Scientist: A tyrosine juts from one end of a long helical face on our target, the flagellar basal-body rod protein FlgC from Actinomycetota. We start with a three-helix minibinder lying along that face.

The target sequence is MSAIFKILDVATSGMGAYKTWLNAVADNVANMNNTVATSEAAFRERFVEVKPIVGEDSLGDGVVVSRAVFGSADGRLTYEPNHPLADAEGMVRNPEINLTDQMVYMQLAQRGYQANVRSFESAKEAYDTILSIGR

The starting binder is DEEEIREEKAEEIREILRKRVESVEEHAEIVRRAAEEEGDEEIEKFLEAVDAYKDLVKRYARAAVKLADKLEARGGDDSEELLEKLLELVRQ

Computed backbone of the complex, before any changes:
């Protein structure tokens, strides 16, 4: 009983970090084509800082600090003279976000996501049996 | 044909994730009803964990679908390769 709940607590505390990471990827992808005038700030890429709570040598009860870190608002000037927001030199400002990089970030997030899924489902299977949810 | 191939891969990603989200939503509903009937602290704590897990799966699905949509729309040889990699990730 208590060991199962401890495993659930660890797995769920790790989930918050990966929720933040996955949201960052989704937001970056949704906004990567968000062109603005050169007088405006670009959409800033979201990055995530994640710290593991539990090491193999410790059964930590610490809090995982997870936060978004924002990239530069400078973006990239792009020559698009027919764009409605183009300045006198034909330039617009686009976010500095690369779709291939977001795929890499997704692949990295996948590893942590799958580890949390496996830990949670192991405990879920045991606890569903105790609750007689399958009757 | 190339556009059709990308469309088929993106749709498979969407279908896999739709089914996965439905599965976690069904499980959470079952646990929620059990918690309403018994209402003890252990069941309530389990429901909170199930809800957190459900939310994580839905956020994963959101990110994967947005990537699939962008890769399908972008086109090109590298977009098809990345879409295949994404499909392999989702299938895990």
């Amino acid at each position: 009983m208590s060991a199962i709940f401890k495993i659930l607590d660890v797995a769920t505390s790790g989930m918050g970090a990966y929720k933040t990471w996955l949201n960052a990827v989704a937001d970056n992808v949704a906004n990567m084509n968000n062109t603005v005038a050169t007088s405006e700030a670009a959409f800033r890429e979201r990055f995530v800082e994640v710290k593991p709570i539990v090491g193999e040598d410790s059964l930590g009860d610490g809090v995982v600090v997870s936060r978004a870190v924002f990239g530069s608002a400078d973006g990239r000037l792009t020559y698009e003279p027919n764009h409605p927001l183009a300045d006198a030199e034909g330039m617009v400002r686009n976010p500095e976000i690369n779709l291939t990089d977001q795929m890499v970030y997704m692949q990295l997030a996948q590893r942590g996501y799958q580890a949390n899924v496996r830990s949670f489902e192991s405990a879920k299977e045991a606890y569903d049996t105790i609750l007689s949810i399958g009757r | 044909d190339e556009e059709e191939i990308r469309e088929e891969k993106a749709e498979e990603i969407r279908e896999i994730l739709r089914k996965r989200v439905e599965s976690v939503e069904e499980h959470a509903e079952i646990v929620r009803r059990a918690a309403e009937e018994e209402g003890d602290e252990e069941i309530e704590k389990f429901l909170e964990a199930v809800d957190a897990y459900k939310d994580l799966v839905k956020r994963y699905a959101r990110a994967a679908v947005k990537l699939a949509d962008k890769l399908e729309a972008r086109g090109g040889d590298d977009s098809e390769e990345l879409l295949e990699k994404l499909l392999e990730l989702v299938r895990q």

Colleague: Every structure and binding effect here comes from computer prediction, with nothing measured. Each mutant changes the template, the best binder so far, and is compared with it.

Scientist: Take leucine in place of Phe46 and lysine in place of Arg62, both in helix 2. The phenylalanine rests on target Lys124, Tyr127 and Leu131, while the arginine touches target Ala26 and pairs with Asp27.

Colleague: Predicted affinity decreases sharply, and no reliable binding mode emerges. Lysine keeps the charge, so losing the ring is the likelier cause, though the effects are mixed together.

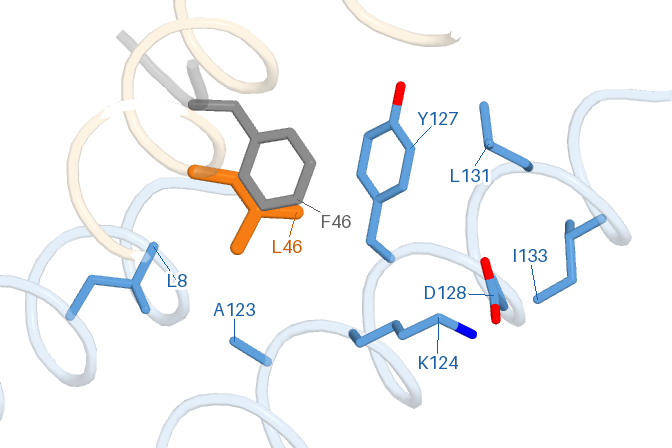
Leucine in place of Phe46 near target Lys124, Tyr127 and Leu131, with the old side chain gray, the new one orange and target residues blue. Here and below, any dashes link polar atoms that lie close in one sampled model; some don't hold up in repeat predictions, and the text doesn't count them.

Scientist: What about phenylalanine in place of Leu71, which lies against target Leu99?

Colleague: That is expected to hurt. The binder docks differently, with the ring on target Phe5 and Tyr127 at the opposite end of the site. It may fit the original spot poorly.

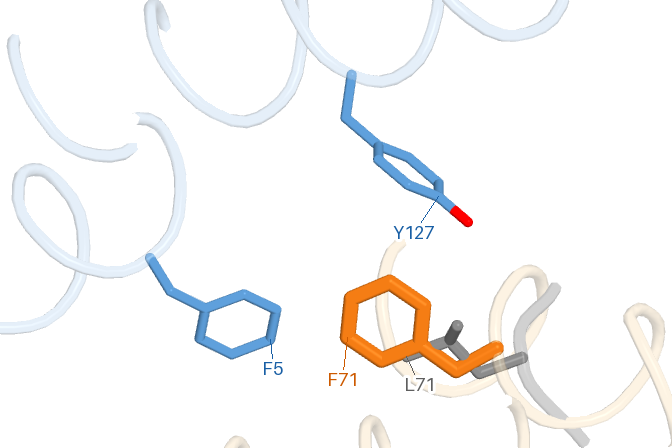
Phenylalanine in place of Leu71 near target Phe5 and Tyr127, with the old binder laid onto the new pose.

Scientist: Try leucine in place of Ala52, whose hydrogen bond with target Lys19 involves backbone, plus alanine in place of Leu86, which meets target Met103 from helix 3.

Colleague: The pair is predicted to be very damaging, leaving the placement uncertain. One change may crowd the interface while the other leaves a hollow.

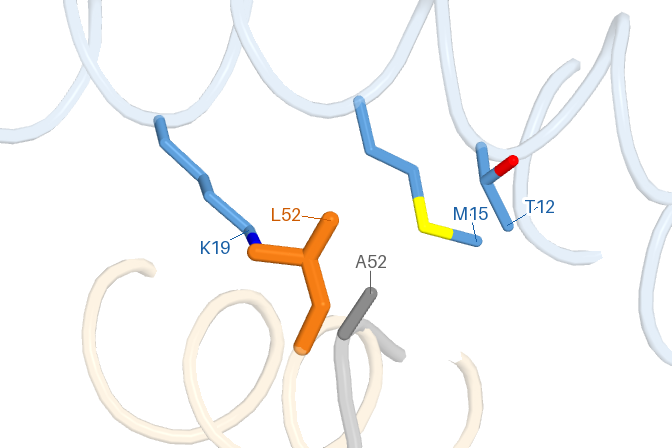
Leucine in place of Ala52, laid onto the earlier pose near target Thr12, Met15 and Lys19.

Scientist: Suppose leucine in place of Phe46 comes with aspartate in place of Leu89, a neighbor of target Gln107 and Gln110?

Colleague: Predicted affinity decreases greatly, without a convincing complex. Besides the lost ring, a charge replaces a greasy side chain, which could be costly to bury.

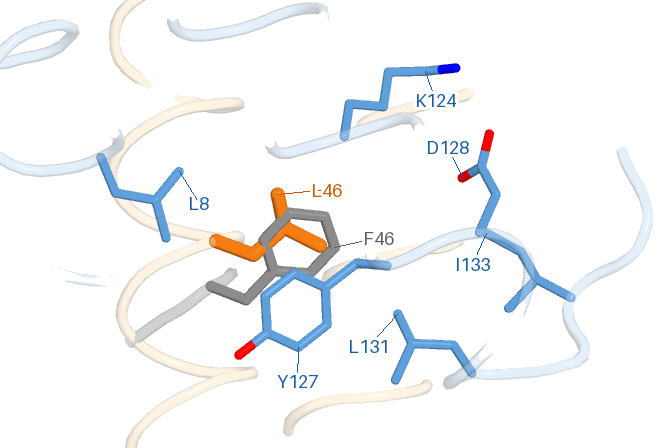
Leucine in place of Phe46 near target Leu8, Lys124 and Tyr127.

Scientist: Consider glutamine in place of Lys70, lysine in place of Ala73 and tyrosine in place of Lys85. Lys70 touches target Val29 and Leu99, Ala73 has no steady partner, and Lys85 grazes target Met103 and Gln107.

Colleague: Together they are expected to help, and this becomes the template. Gln70 hydrogen-bonds to target Asn33 and the Val29 backbone, and reaches Met32. Tyr85 covers target Met103 and hydrogen-bonds to Gln107, while Lys73 only brushes Asn33. The new bonds and packing plausibly explain the gain, but no single change can claim it.

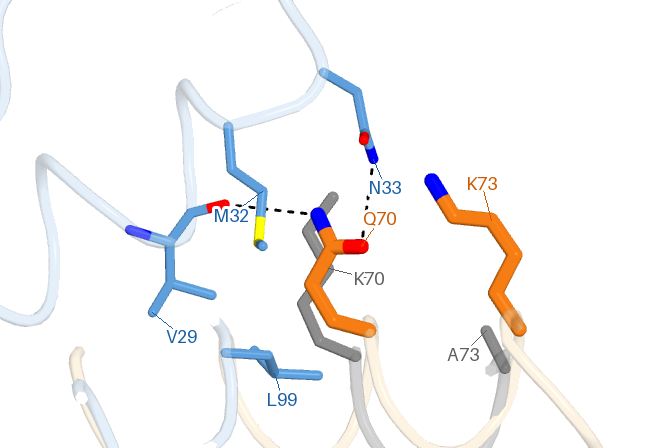
Glutamine in place of Lys70 and lysine in place of Ala73 near target Val29, Met32 and Asn33.

Scientist: How about leucine in place of His27, phenylalanine in place of Lys45 and leucine in place of Arg59? His27, in helix 1, touches target Lys124. Lys45 meets target Phe5 and pairs with Asp9, and Arg59 lies on target Lys19 and hydrogen-bonds to Asn23.

Colleague: That is expected to hurt badly, and the binder finds no dependable position. The replacement side chains cannot form salt bridges or conventional hydrogen bonds, probably leaving polar target groups unsatisfied.

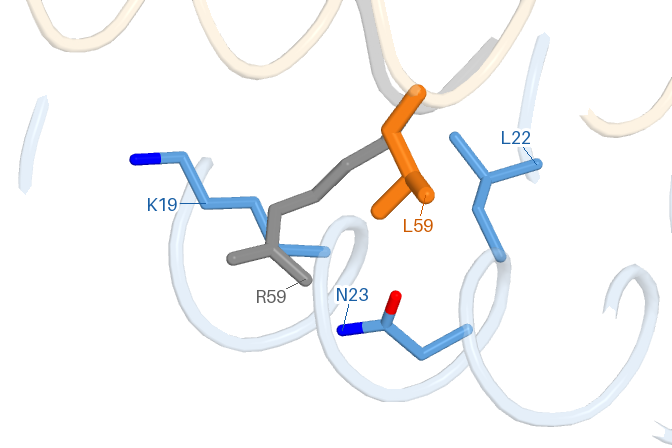
Leucine in place of Arg59 near target Lys19, Leu22 and Asn23.

Scientist: And methionine in place of Leu67, which sits among target Val29, Leu99, Met103 and Met106?

Colleague: Predicted affinity increases, so it joins the template. Met67 keeps target Val29, Met103 and Met106, and trades Leu99 for Gln102. Some packing by binder Tyr60 and Gln70 is lost, so the gain may reflect a flexible, unbranched chain fitting this patch better.

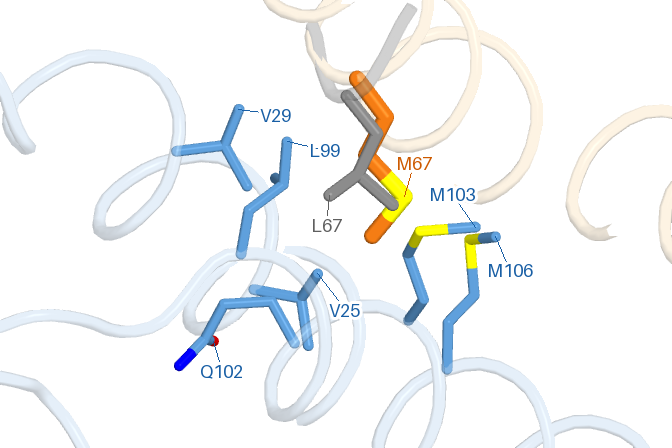
Methionine in place of Leu67 among target Val29, Gln102, Met103 and Met106.

Scientist: What does leucine in place of Phe46 do alone? The ring now touches target Leu8, Ala123, Lys124 and Tyr127.

Colleague: It is predicted to be damaging. Leucine holds only target Tyr127, and binder His27 loses its hydrogen bond to target Asp128. Being hydrophobic seems insufficient here without the ring's breadth.

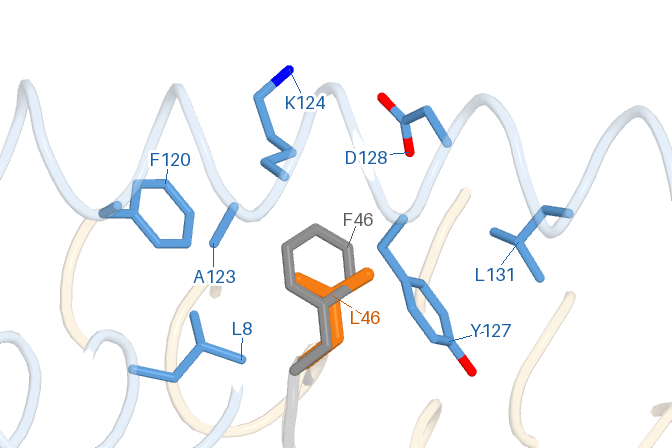
Leucine in place of Phe46 near target Leu8, Ala123, Lys124 and Tyr127.

Scientist: What of alanine in place of Val50, which leans on target Phe120?

Colleague: Predicted affinity hardly moves, and the template stays. Alanine still touches Phe120, and binder Phe46 now reaches it too, perhaps compensating.

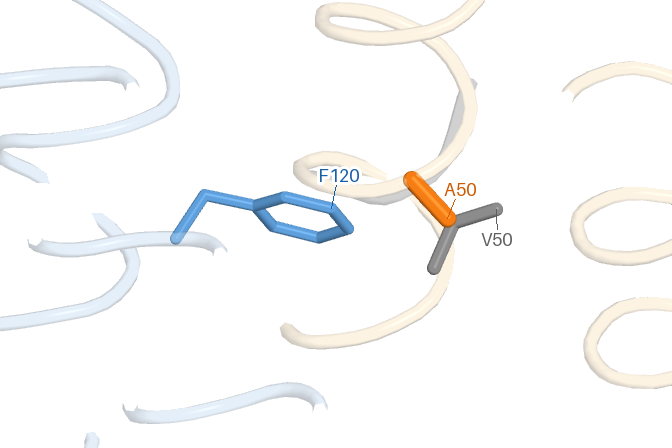
Alanine in place of Val50 beside target Phe120.

Scientist: Now isoleucine in place of both Phe46, from that patch around target Tyr127, and Ala52, beside target Lys19.

Colleague: These are expected to hurt severely. Ile46 touches target Phe120 and Tyr127 but misses Leu8, Ala123 and Lys124. Ile52 meets target Thr12 and Met15. The missing ring probably contributes, and the added bulk may too.

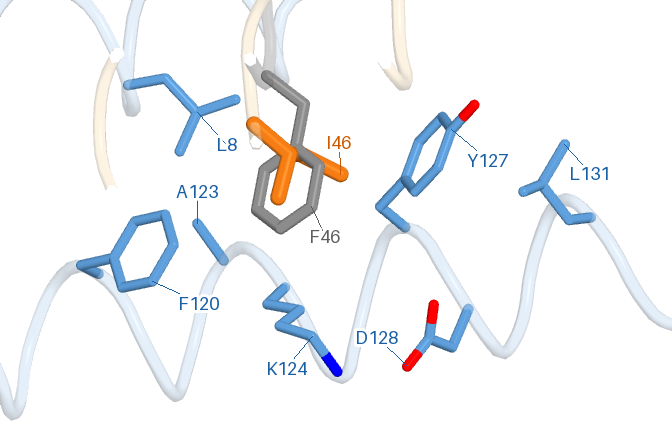
Isoleucine in place of Phe46 near target Phe120 and Tyr127.

Scientist: Take methionine in place of Ile30, which has no steady partner, and tyrosine in place of Arg59, which lies along target Lys19, Leu22 and Asn23.

Colleague: They are predicted to be tolerated, but aren't carried forward. Met30 reaches target Ile133, and Tyr59 keeps the packing without the Asn23 hydrogen bond. Arginine appears dispensable there.

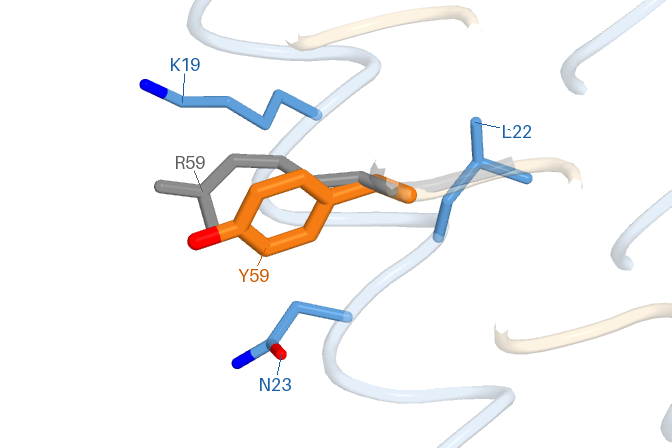
Tyrosine in place of Arg59 near target Lys19, Leu22 and Asn23.

Scientist: What happens with alanine in place of Glu41, which rests on target Phe5?

Colleague: Predicted affinity is about level, so the template stands. Alanine scarcely reaches Phe5, suggesting this edge contact adds little.

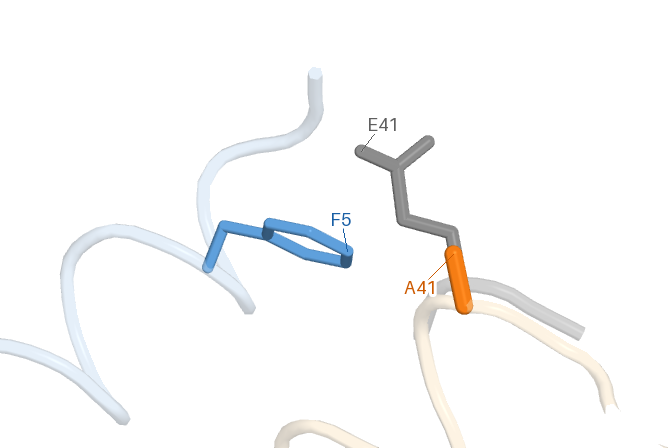
Alanine in place of Glu41 beside target Phe5.

Scientist: Consider arginine in place of Ile30, histidine in place of Lys45 and proline in place of Tyr53. Ile30 has no steady contact, Lys45 touches target Phe5, Leu8 and Asp9, and Tyr53 covers target Val117 and Phe120.

Colleague: A large decrease in affinity is predicted. Arg30 finds no lasting partner, His45 loses Leu8 and the Asp9 salt bridge, and Pro53 keeps only Phe120. Proline also lacks the backbone hydrogen a helix needs, so it may distort helix 2.

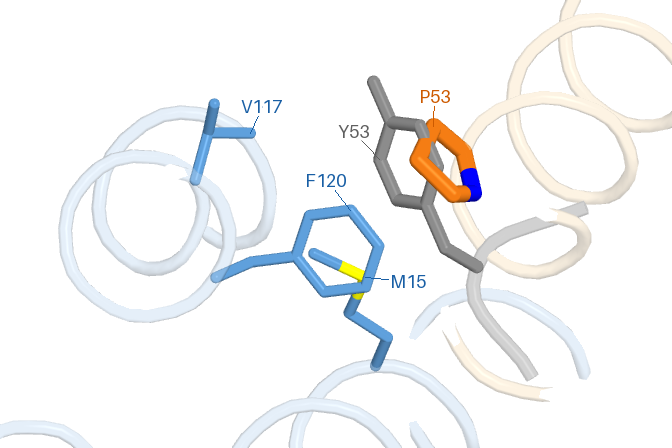
Proline in place of Tyr53 near target Met15, Val117 and Phe120.

Scientist: How about methionine in place of Lys45, valine in place of Phe46 and asparagine in place of Gln92? The first two span target Phe5, Asp9 and the Tyr127 patch, and the terminal Gln92 skims target Gln110.

Colleague: The set is predicted to be highly damaging. Met45 retains only target Phe5 and Val46 only Tyr127, while Asn92 stays peripheral. Losing both the salt bridge and the ring likely loosens this end.

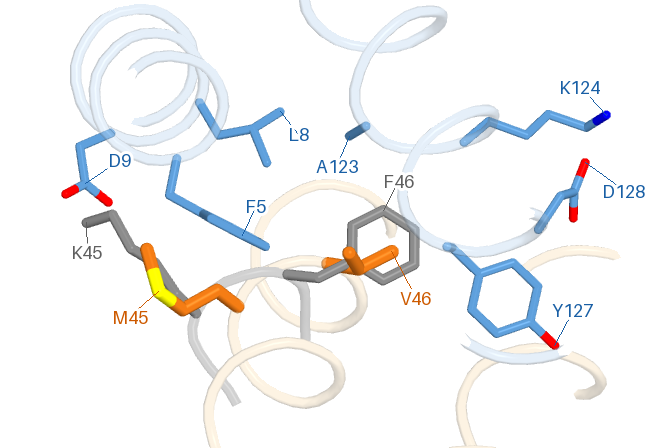
Valine in place of Phe46 and methionine in place of Lys45 near target Phe5, Asp9 and Tyr127.

Scientist: Try glutamine in place of Glu42 and serine in place of Arg59. Glu42 touches target Phe5 and hydrogen-bonds to Tyr127, and Arg59 hydrogen-bonds to target Asn23 beside Lys19 and Leu22.

Colleague: This is predicted to be advantageous and becomes the template. Gln42 lies on both rings without the hydrogen bond, Ser59 keeps the bond to Asn23, and binder Ala52 settles on target Thr12 and Met15. Yet binder Glu48 nears the like-charged target Asp9, so the contacts don't clearly explain the gain.

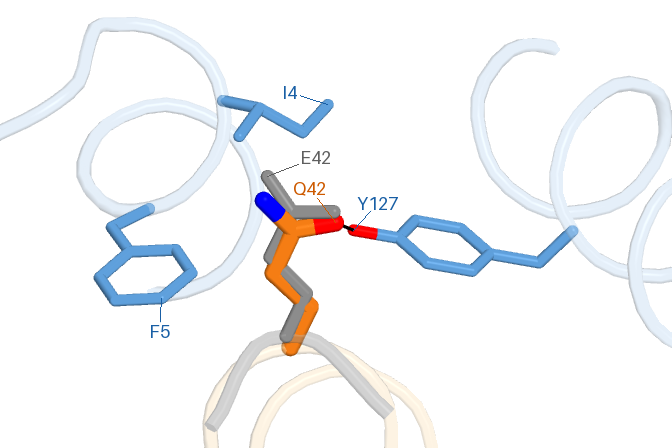
Glutamine in place of Glu42 near target Phe5 and Tyr127.

Scientist: What about alanine in place of Leu56, lysine in place of Ala63 and isoleucine in place of Leu86? Leu56 nestles among target Met15, Tyr18, Lys19 and Tyr113, Ala63 faces target Ala26, and Leu86 grazes target Met103 and Met106.

Colleague: Predicted affinity decreases steeply, with no trustworthy docking. Ala56 probably leaves a central cavity, and Lys63 may not fit where the helices run close.

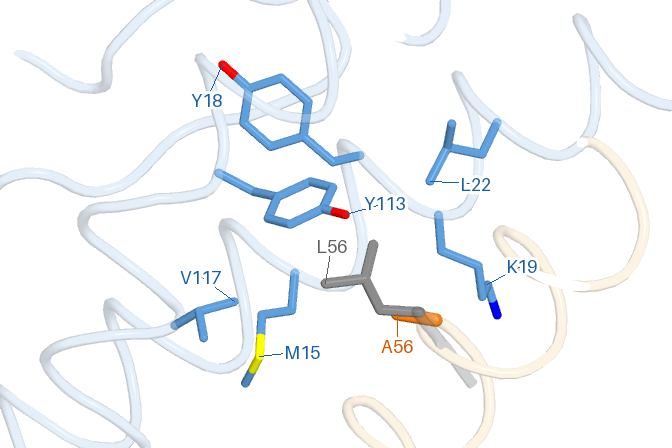
Alanine in place of Leu56, laid onto the earlier pose near target Met15, Tyr18, Lys19 and Tyr113.

Scientist: Take isoleucine in place of Val31, methionine in place of Glu41 and alanine in place of Leu82. Val31 brushes target Ile133, while the others rest on target Phe5 and Met103, respectively.

Colleague: That is expected to hurt considerably. Ile31 meets target Lys124, Met41 leaves Phe5, and Ala82 hardly reaches Met103. Binder His27 loses target Lys124 and Asp128. A shifted helix 1 and thinner packing may outweigh the salt bridges gained elsewhere.

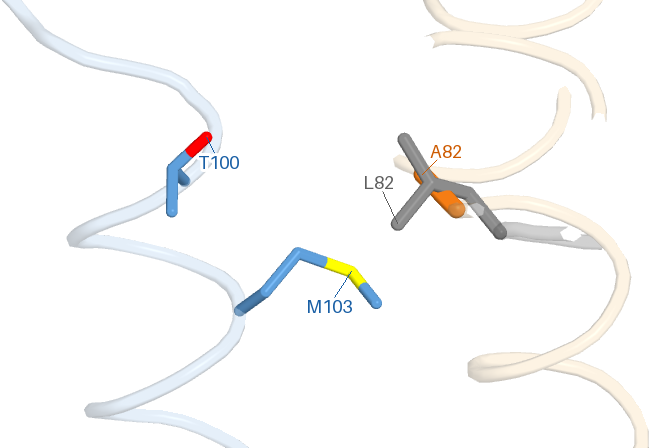
Alanine in place of Leu82 near target Thr100 and Met103.

Scientist: And histidine in place of Tyr60 with methionine in place of Tyr85? Tyr60 touches target Leu22 and Met106 and hydrogen-bonds to Gln110, while Tyr85 engages target Met103 and Gln107.

Colleague: The pair is predicted to be neutral, leaving the template as it is. His60 keeps Met106 and the Gln110 bond, and Met85 keeps Met103. A new bond from binder Gln92 to target Gln110 may offset the losses.

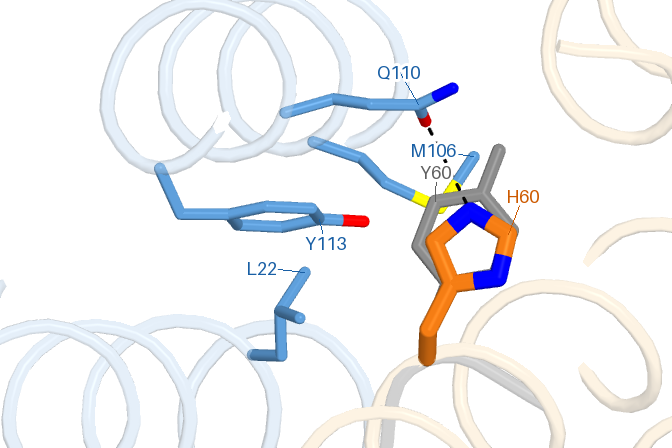
Histidine in place of Tyr60 near target Leu22, Met106 and Gln110.

Scientist: Consider serine in place of Ala52, histidine in place of Arg62 and arginine in place of Ala63. Ala52 meets target Thr12 and Met15, the others touch target Ala26, and Arg62 pairs with target Asp27.

Colleague: They are expected to hurt greatly, and no credible complex forms. Arg63 may crowd the target helix, and histidine is a poor substitute in a salt bridge, though the causes can't be separated.

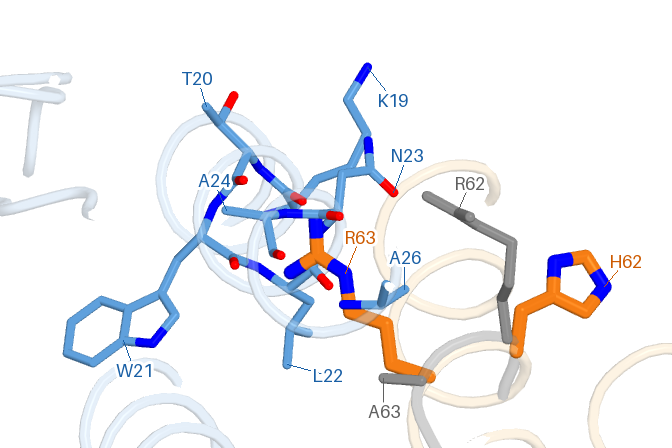
Arginine in place of Ala63 and histidine in place of Arg62, laid onto the earlier pose near target Leu22, Asn23 and Ala26.

Scientist: Which design comes out best overall?

Colleague: The template carrying Gln42, Ser59, Met67, Gln70, Lys73 and Tyr85. It has a confidently modelled interface and is predicted to bind far better than the start.

Its sequence is DEEEIREEKAEEIREILRKRVESVEEHAEIVRRAAEEEGDEQIEKFLEAVDAYKDLVKSYARAAVKMADQLEKRGGDDSEELLEYLLELVRQ

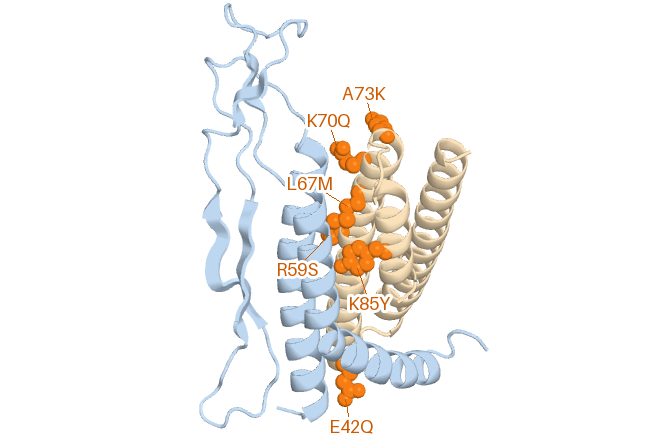
The final complex, with the target pale blue, the binder pale orange and side chains that differ from the start as orange spheres.

Scientist: So what does this target want from a binder?

Colleague: The predictions favor an unbroken helix 2 with a broad ring at binder position 46, by target Leu8 and Tyr127, and methionine at 67, against target Val29, Met103 and Met106. Those preferences rest on single changes, as does avoiding phenylalanine at 71.

With less certainty, since the changes come in groups, they favor bulky packing from binder Tyr53, Leu56 and Leu82, and small alanines at 52 and 63. Polar partners suit the edges: Lys45 for target Asp9, Arg62 for target Asp27, and Gln70 for target Asn33. Binder positions 41, 50, 59, 60 and 85 allow some variation. Avoid shrinking the central hydrophobic side chains, putting proline in helix 2, or placing long charged residues at 63.